The binder covers a lysine-rich surface of a recombinase from Bacillota, made of helices and neighbouring loops that carry exposed aromatic side chains. The binder itself is a 72-residue miniprotein with three helices.

Target sequence: MYFKEPFDKEKIEKQHEELLNIFKEDLSNLSDKTIKKHVQNVDFFINEYLLNRNNANYEEVNNEVDLFFRDFFIRKCMWSSPNSIKETAASFKKFYKSMMNHDKFKKDDYKCLCDTIKDEMKSWQESCDYYDSGKPNWDPFKF

Starting binder: DLRERIRAMARRAADSGLEIDEEILDRLASRIVVEYLGDEEFALDDPEADARYYSLWDATYEQLAADIEELR

A model of the two together, with the target as the first chain:
């Protein structure tokens, strides 16, 4: 029970790079800007949050996605908003569907991710609104 | 209309004195498109709504960037 394999961050980082290349190719019917947006959203999650902060690889999404949107994303992304949560979740669904289609993510886990996003989206967006309500008016582009 | 929303945001961005990088353009384009669509919600499970959203987002991003550069 107490034995864990050593965490090899460099190996996982290379794995994630390959997965992002596969993802990019699966999106080839979209514009370059849209592809970049989806890839950047996923890169932030699997590398900045999962790998660098939580010592986890991309497969841990169902263990980590709730706290990511409820806390980390809101605090770390200067321009976060209820819509940016929705856009980022859309990128996650596209990525994990790509991984499932390439036999790199289980179908049951993909279904779980989709259910979590559907069930929690309103709560995540409400957390974002609550966080913003406690701050001074810092957004110079609000109309 | 969408063009008016883009132009208004571009003027605000050009007047702000802030450096407008790709991340800021991304978020401003998203805000413009969401406000333009109003109650027509971006639906995660609807491929046609998804395609419409990102098509508008792409066009908005490009036009916003061009307008900001023109107004500076």

All structures and effects on binding here come from computational prediction, not from laboratory measurement. Each design mutates the baseline, the best binder so far.

## Design 1

Asp26Arg is predicted to make the binder bind far worse. Asp26, on helix 2, forms a salt bridge with target Lys37, and the variant has no reliable docked position. Arginine probably turns attraction into repulsion among the target's lysines. The starting binder remains the baseline.

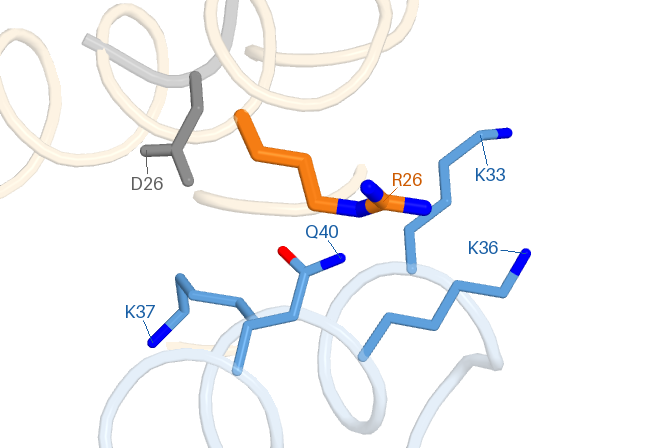
Asp26Arg near target Lys33, Lys36 and Lys37, with the old side chain gray, the new one orange and target residues blue. Throughout, dashed lines are the polar contacts of just the one model drawn; the description keeps to bonds found in a majority of the models.

## Design 2

For Ile24Tyr + Arg27Met + Phe42Gln + Asp45Tyr, predicted binding strength falls steeply. Both new helix 2 residues still touch target Trp79, but Met27 cannot keep arginine's salt bridge to target Glu87. In the binder's loop, Gln42 gives up phenylalanine's packing on target Lys86, Glu87 and Ala90, while Tyr45 trades a salt bridge with target Lys93 for contact with Lys118. Any of these losses could contribute.

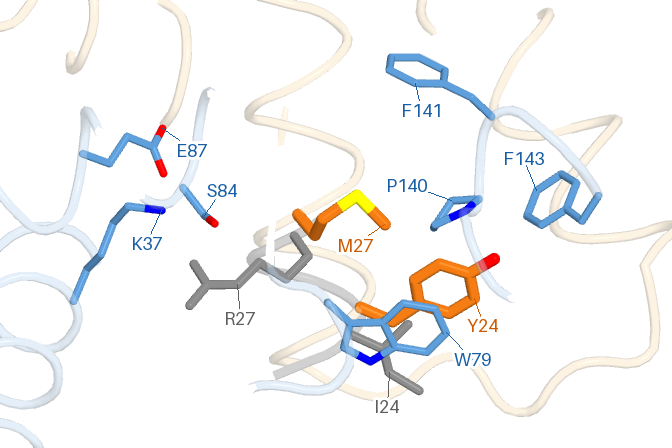
Arg27Met and Ile24Tyr with target Trp79, Glu87 and Phe141.

## Design 3

Against the baseline, Ser30Ala + Glu41Phe + Tyr54Gln + Trp57Phe loses heavily on predicted affinity, and its placement is uncertain. The mutations remove a hydrogen bond to target Glu87 and a salt bridge to target Lys86, and shrink the helix 3 aromatics lying against target Lys37. Their effects cannot be separated.

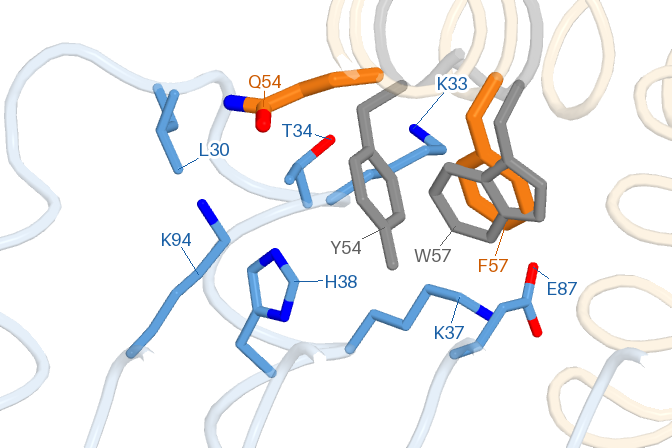
Tyr54Gln and Trp57Phe, laid onto the baseline's pose, near target Lys33, Lys37 and His38.

## Design 4

Leu44Met + Glu62Asp shows better predicted binding and becomes the baseline. In the binder's loop, Leu44 touches target Lys86 and Ala90; the longer, flexible methionine also reaches Ala89, Lys93 and Ile117. On helix 3, Asp62 forms a salt bridge with target Lys33, which glutamate only grazed, and binder Asp58 joins in. Fuller packing and charge pairing may both help.

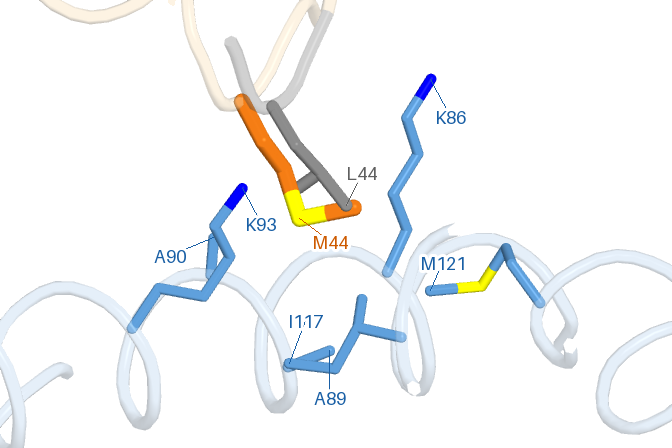
Leu44Met among target Lys86, Ala89, Ala90, Lys93 and Ile117.

## Design 5

Asp50Glu makes the binder bind worse in the prediction and is dropped. Either acid at this helix 3 position pairs with target Lys94. Binder Asp26 loses its packing on target Lys37, but the contacts offer no clear explanation.

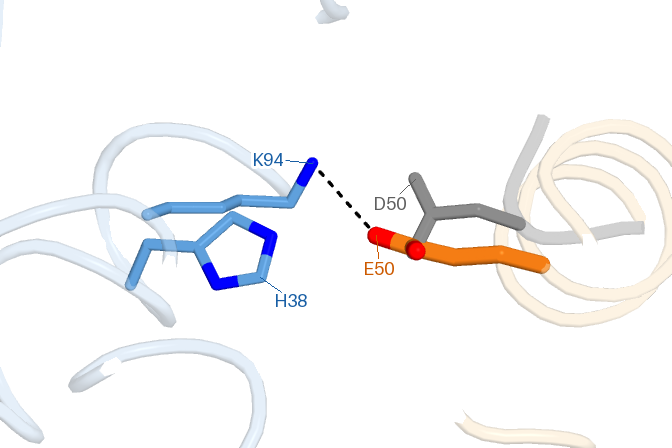
Asp50Glu with target His38 and Lys94.

## Design 6

With Ile24Phe + Arg31Glu + Asp58Ser + Asp62Ser, computed binding strength drops sharply, and no dependable complex emerges. Binder Arg31 pairs with target Asp139 and hydrogen-bonds to the Phe141 backbone, so glutamate there plausibly repels. The serines also remove the charges facing target Lys33.

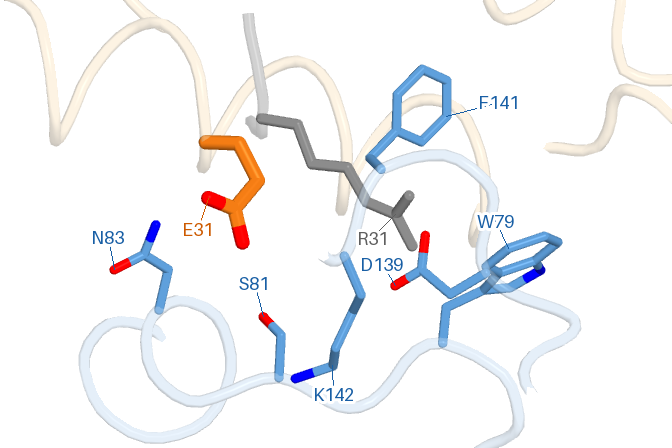
Arg31Glu near target Asp139 and Phe141.

## Design 7

Asp39Gly + Pro47Asp + Asp50Glu + Tyr54Phe wins on predicted affinity and becomes the baseline. Binder positions 39 and 47 make no lasting target contact before or after. Phe54, lacking tyrosine's hydroxyl, keeps target Lys37 and His38 but exchanges Thr34 for Glu87 and Ala90. Glu50 retains the bridge to target Lys94 and adds packing on Ala90.

Asp50Glu alone was unfavorable, so either its companions outweigh it or its effect depends on them.

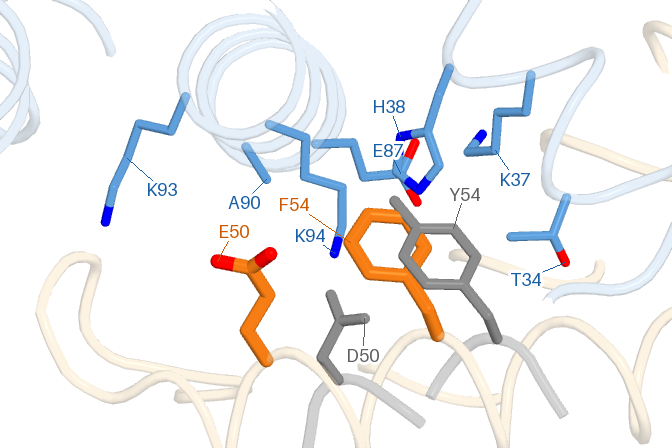
Tyr54Phe and Asp50Glu with target Lys37, His38, Ala90 and Lys94.

## Design 8

Leu28Glu + Arg31Asn + Met44Leu + Glu50Lys shows much poorer predicted binding. Asn31 loses the hydrogen bond to the target Phe141 backbone, and Glu28 only brushes that loop. Leu44 no longer reaches target Ala89, Ile117 or Met121, and Lys50 replaces a salt bridge to target Lys94 with a like charge. The baseline stands.

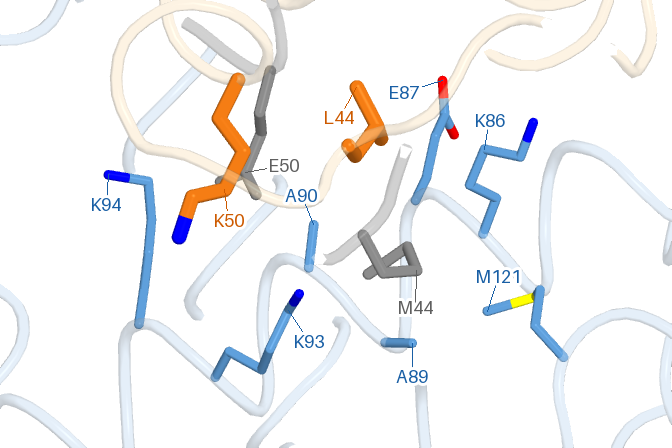
Met44Leu and Glu50Lys near target Ala89, Lys94 and Met121.

## Design 9

Glu41Tyr + Glu50Met leaves predicted binding about the same and is not kept. Salt bridges to target Lys86 and Lys94 disappear, but Tyr41 still hydrogen-bonds to target Asn83, and Met50 packs against Lys86 and Ala90. Nonpolar contact may compensate for exposed ion pairs, which water weakens.

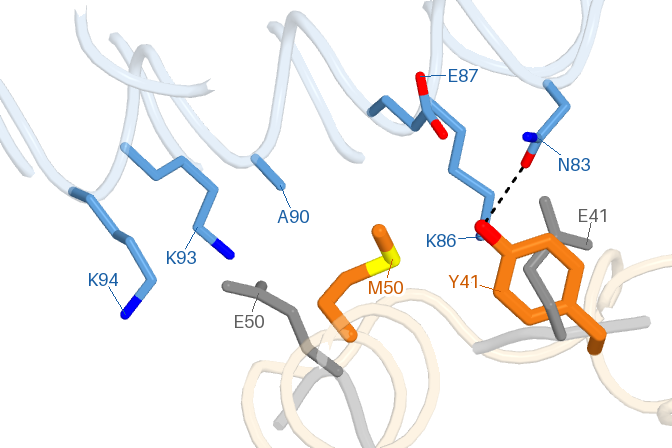
Glu41Tyr and Glu50Met with target Asn83, Lys86, Ala90 and Lys94.

## Design 10

For Ala13Phe + Phe42Trp, predicted binding strength roughly holds, so the baseline stays. Phe13, on helix 1, gains contact with target Phe141. Trp42 keeps the backbone hydrogen bond and packing at target Lys86 but loses Ala90. Gain and loss may cancel, or both may be minor.

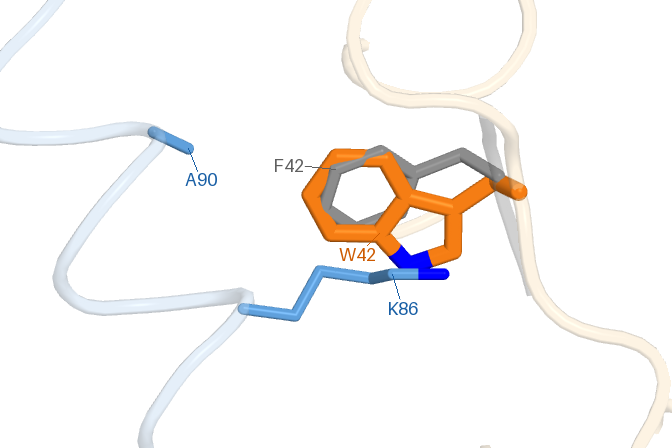
Phe42Trp with target Lys86 and Ala90.

## Design 11

Val34Ala beats the baseline on predicted affinity and replaces it. Both side chains sit on helix 2 against target Asn83. With alanine, binder Ser30 gains a hydrogen bond to target Lys37, Asp26 packs against that lysine, and Glu41 packs against target Asn83. The smaller residue probably lets its neighbours settle closer.

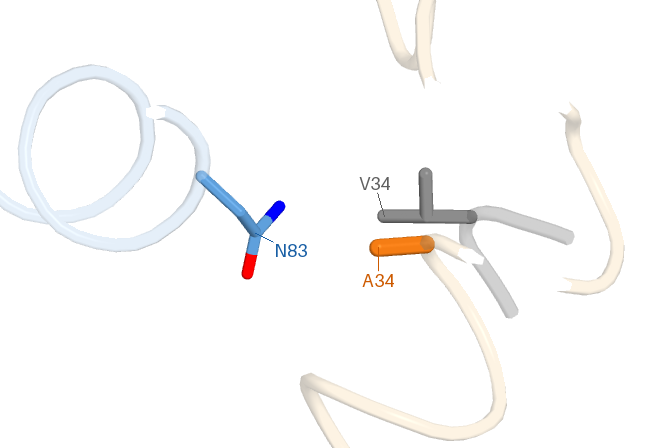
Val34Ala beside target Asn83.

## Design 12

Glu22Val + Asp26Leu shows essentially unchanged predicted binding and is not adopted. Salt bridges to target Lys36 and Lys37 give way to packing on Lys36, and binder Glu23 takes over the pairing with it. Position 26 thus seems able to do without an acid, at least with this compensation, although arginine fared badly.

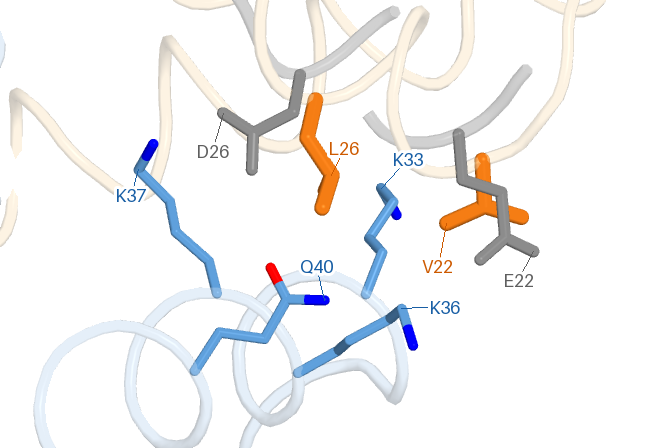
Asp26Leu and Glu22Val near target Lys36, Lys37 and Gln40.

## Design 13

Ala13Asn + Glu22Ala + Glu23Ala + Asp58Glu is expected to weaken binding. Asn13 still touches target Phe141. The salt bridge to target Lys36 is lost, this time with no Glu23 to step in. Glu58 keeps hydrogen bonds to target Ser31 and Thr34 but loses the bridge to Lys33. Reduced charge pairing is a plausible cause.

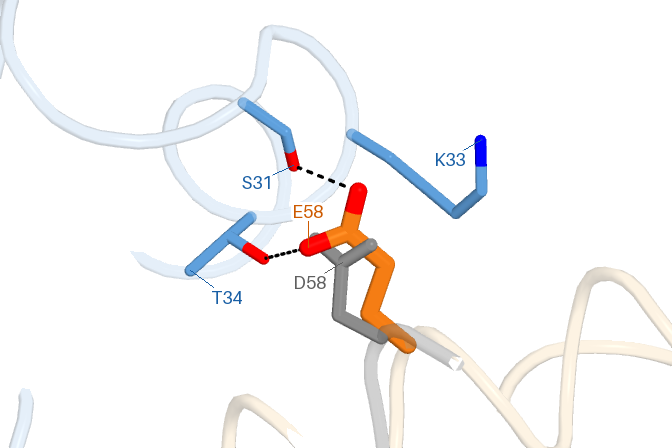
Asp58Glu with target Ser31, Lys33 and Thr34.

## Design 14

With Ala34Ile, modelled binding strength shrinks greatly. Isoleucine still touches target Asn83, but the hydrogen bonds from binder Ser30 to target Lys37 and from binder Glu41 to target Asn83 vanish. The predicted order is alanine, valine, then isoleucine, suggesting that bulk here props the interface apart. Ala34 stays.

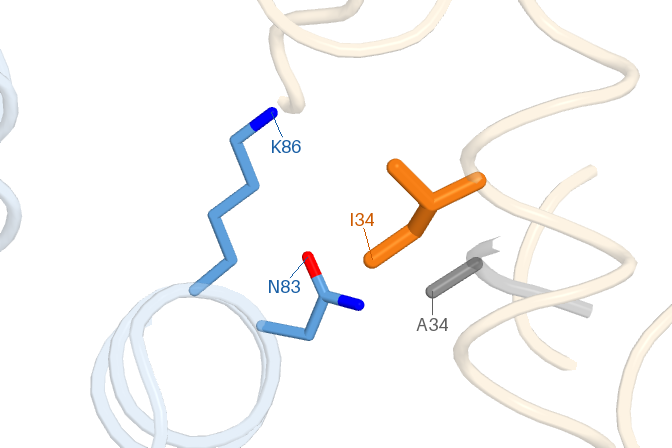
Ala34Ile near target Asn83 and Lys86.

## Design 15

Against the baseline, Arg27Thr + Met44Leu loses on predicted affinity. Thr27 keeps contact with target Trp79 and removes a positive charge near Lys37, while Leu44 again falls short of target Ala89, Ile117 and Met121. This supports methionine at 44, without isolating its effect.

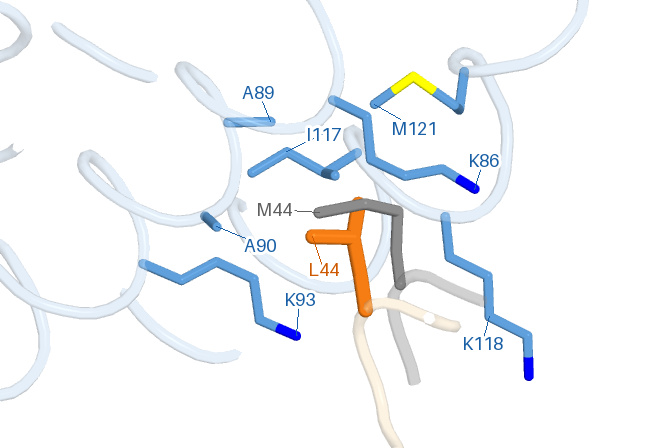
Met44Leu with target Ala89, Ile117 and Met121.

## Design 16

Ser16His + Arg31Glu + Tyr53Lys + Tyr61Trp shows far poorer predicted binding. Glu31 leaves target Asp139 and Phe141 for Ser81 and Phe143. Lys53 keeps a hydrogen bond to target Asn83 but loses tyrosine's hold on Glu87. His16 shifts from target Phe141 to Pro140, and Trp61 stays on target Lys33. The losses at 31 and 53 seem the likeliest causes.

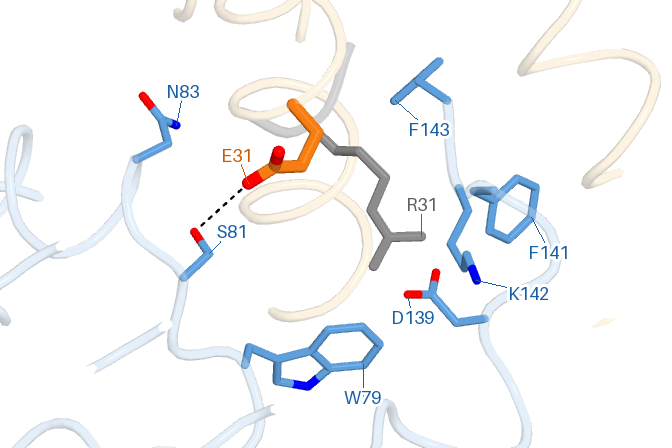
Arg31Glu among target Ser81, Asp139, Phe141 and Phe143.

## Design 17

Asp26Ser + Arg31Gln + Met44Phe + Asp47Ile makes the binder bind much worse in the model. Ser26 reduces the salt bridge with target Lys37 to a hydrogen bond, and neutral Gln31 loses target Asp139 and hardly reaches Phe141. Phe44 keeps most of methionine's contacts, and Ile47 makes no steady ones. Suspicion falls mainly on the lost charges.

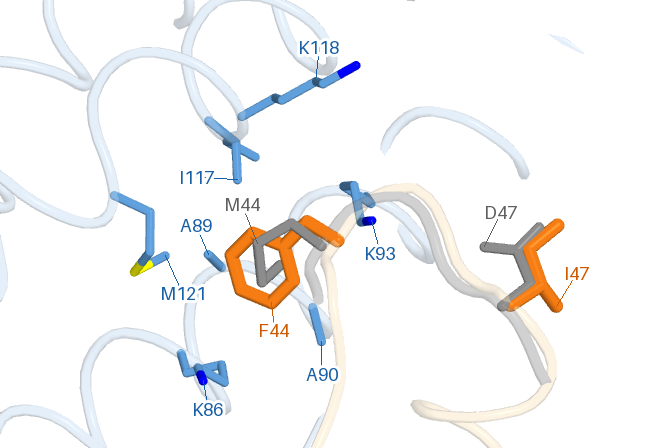
Met44Phe and Asp47Ile near target Lys93, Ile117 and Met121.

## Design 18

For Arg31Tyr + Trp57His, predicted binding strength falls a long way. Tyr31 rests on target Pro140 without arginine's salt bridge or hydrogen bond. Trp57 spans target Lys33, Thr34 and Lys37, whereas the smaller histidine reaches only Lys37. Either loss could matter.

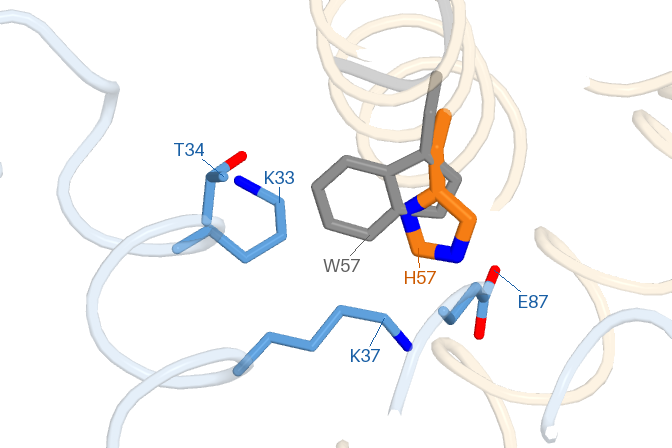
Trp57His with target Lys33, Thr34 and Lys37.

## Design 19

Glu23Pro + Glu40Leu + Phe42Tyr + Trp57Val loses badly on predicted affinity and cannot be placed with confidence. Binder Glu23 and Glu40 had little target contact, but proline may disturb helix 2. Tyr42 adds a hydroxyl where phenylalanine met target Lys86 and Ala90, and Val57 removes the broad ring against the target's lysines. The baseline is retained.

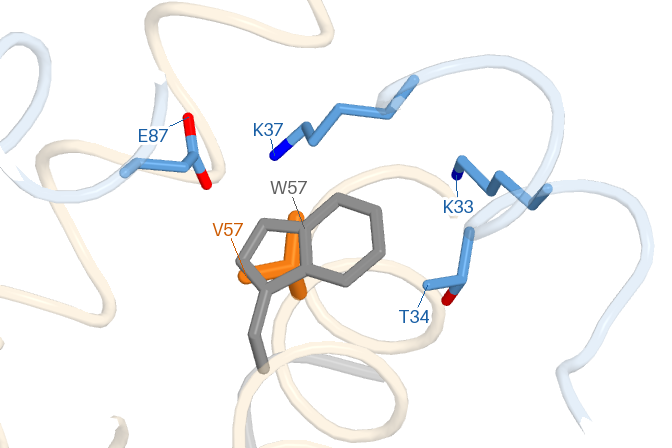
Trp57Val near target Lys33, Thr34 and Lys37.

## What the target wants

The best binder is design 11, with a confident modelled interface and far better predicted binding than the start. It carries Val34Ala + Asp39Gly + Leu44Met + Pro47Asp + Asp50Glu + Tyr54Phe + Glu62Asp.

Final binder: DLRERIRAMARRAADSGLEIDEEILDRLASRIVAEYLGGEEFAMDDDEAEARYFSLWDATYDQLAADIEELR

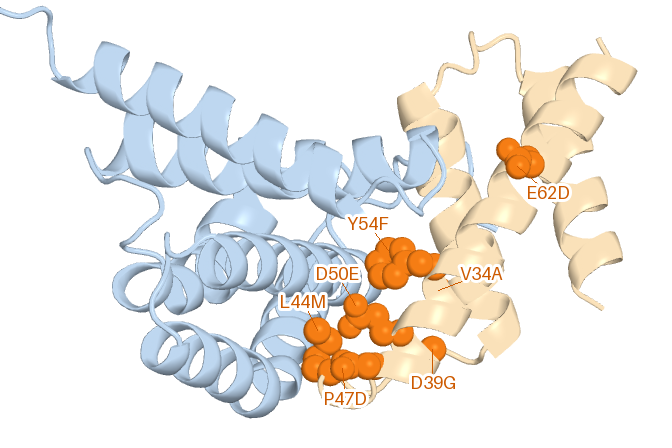
The final complex, with the target pale blue, the binder pale orange and side chains that differ from the start as orange spheres.

The predictions favor a small side chain at binder position 34, against target Asn83, and a long nonpolar one such as methionine at 44, reaching target Ala89, Ile117 and Met121. They favor aromatics at 42, 53, 54 and 57, lying across the target helices that bear Lys37 and Glu87. They also favor Arg31, facing target Asp139 and the Phe141 backbone. Every design replacing Arg31 or Trp57 is predicted to bind far worse, although each carries other mutations too.

Aspartates at binder positions 58 and 62 appear to suit target Lys33, while the acids at 22, 26, 41 and 50 can give way to suitable uncharged residues that pack against the target. The predictions argue against bulk at 34, a smaller side chain at 57, and positive charge facing the target's lysines, most clearly at 26.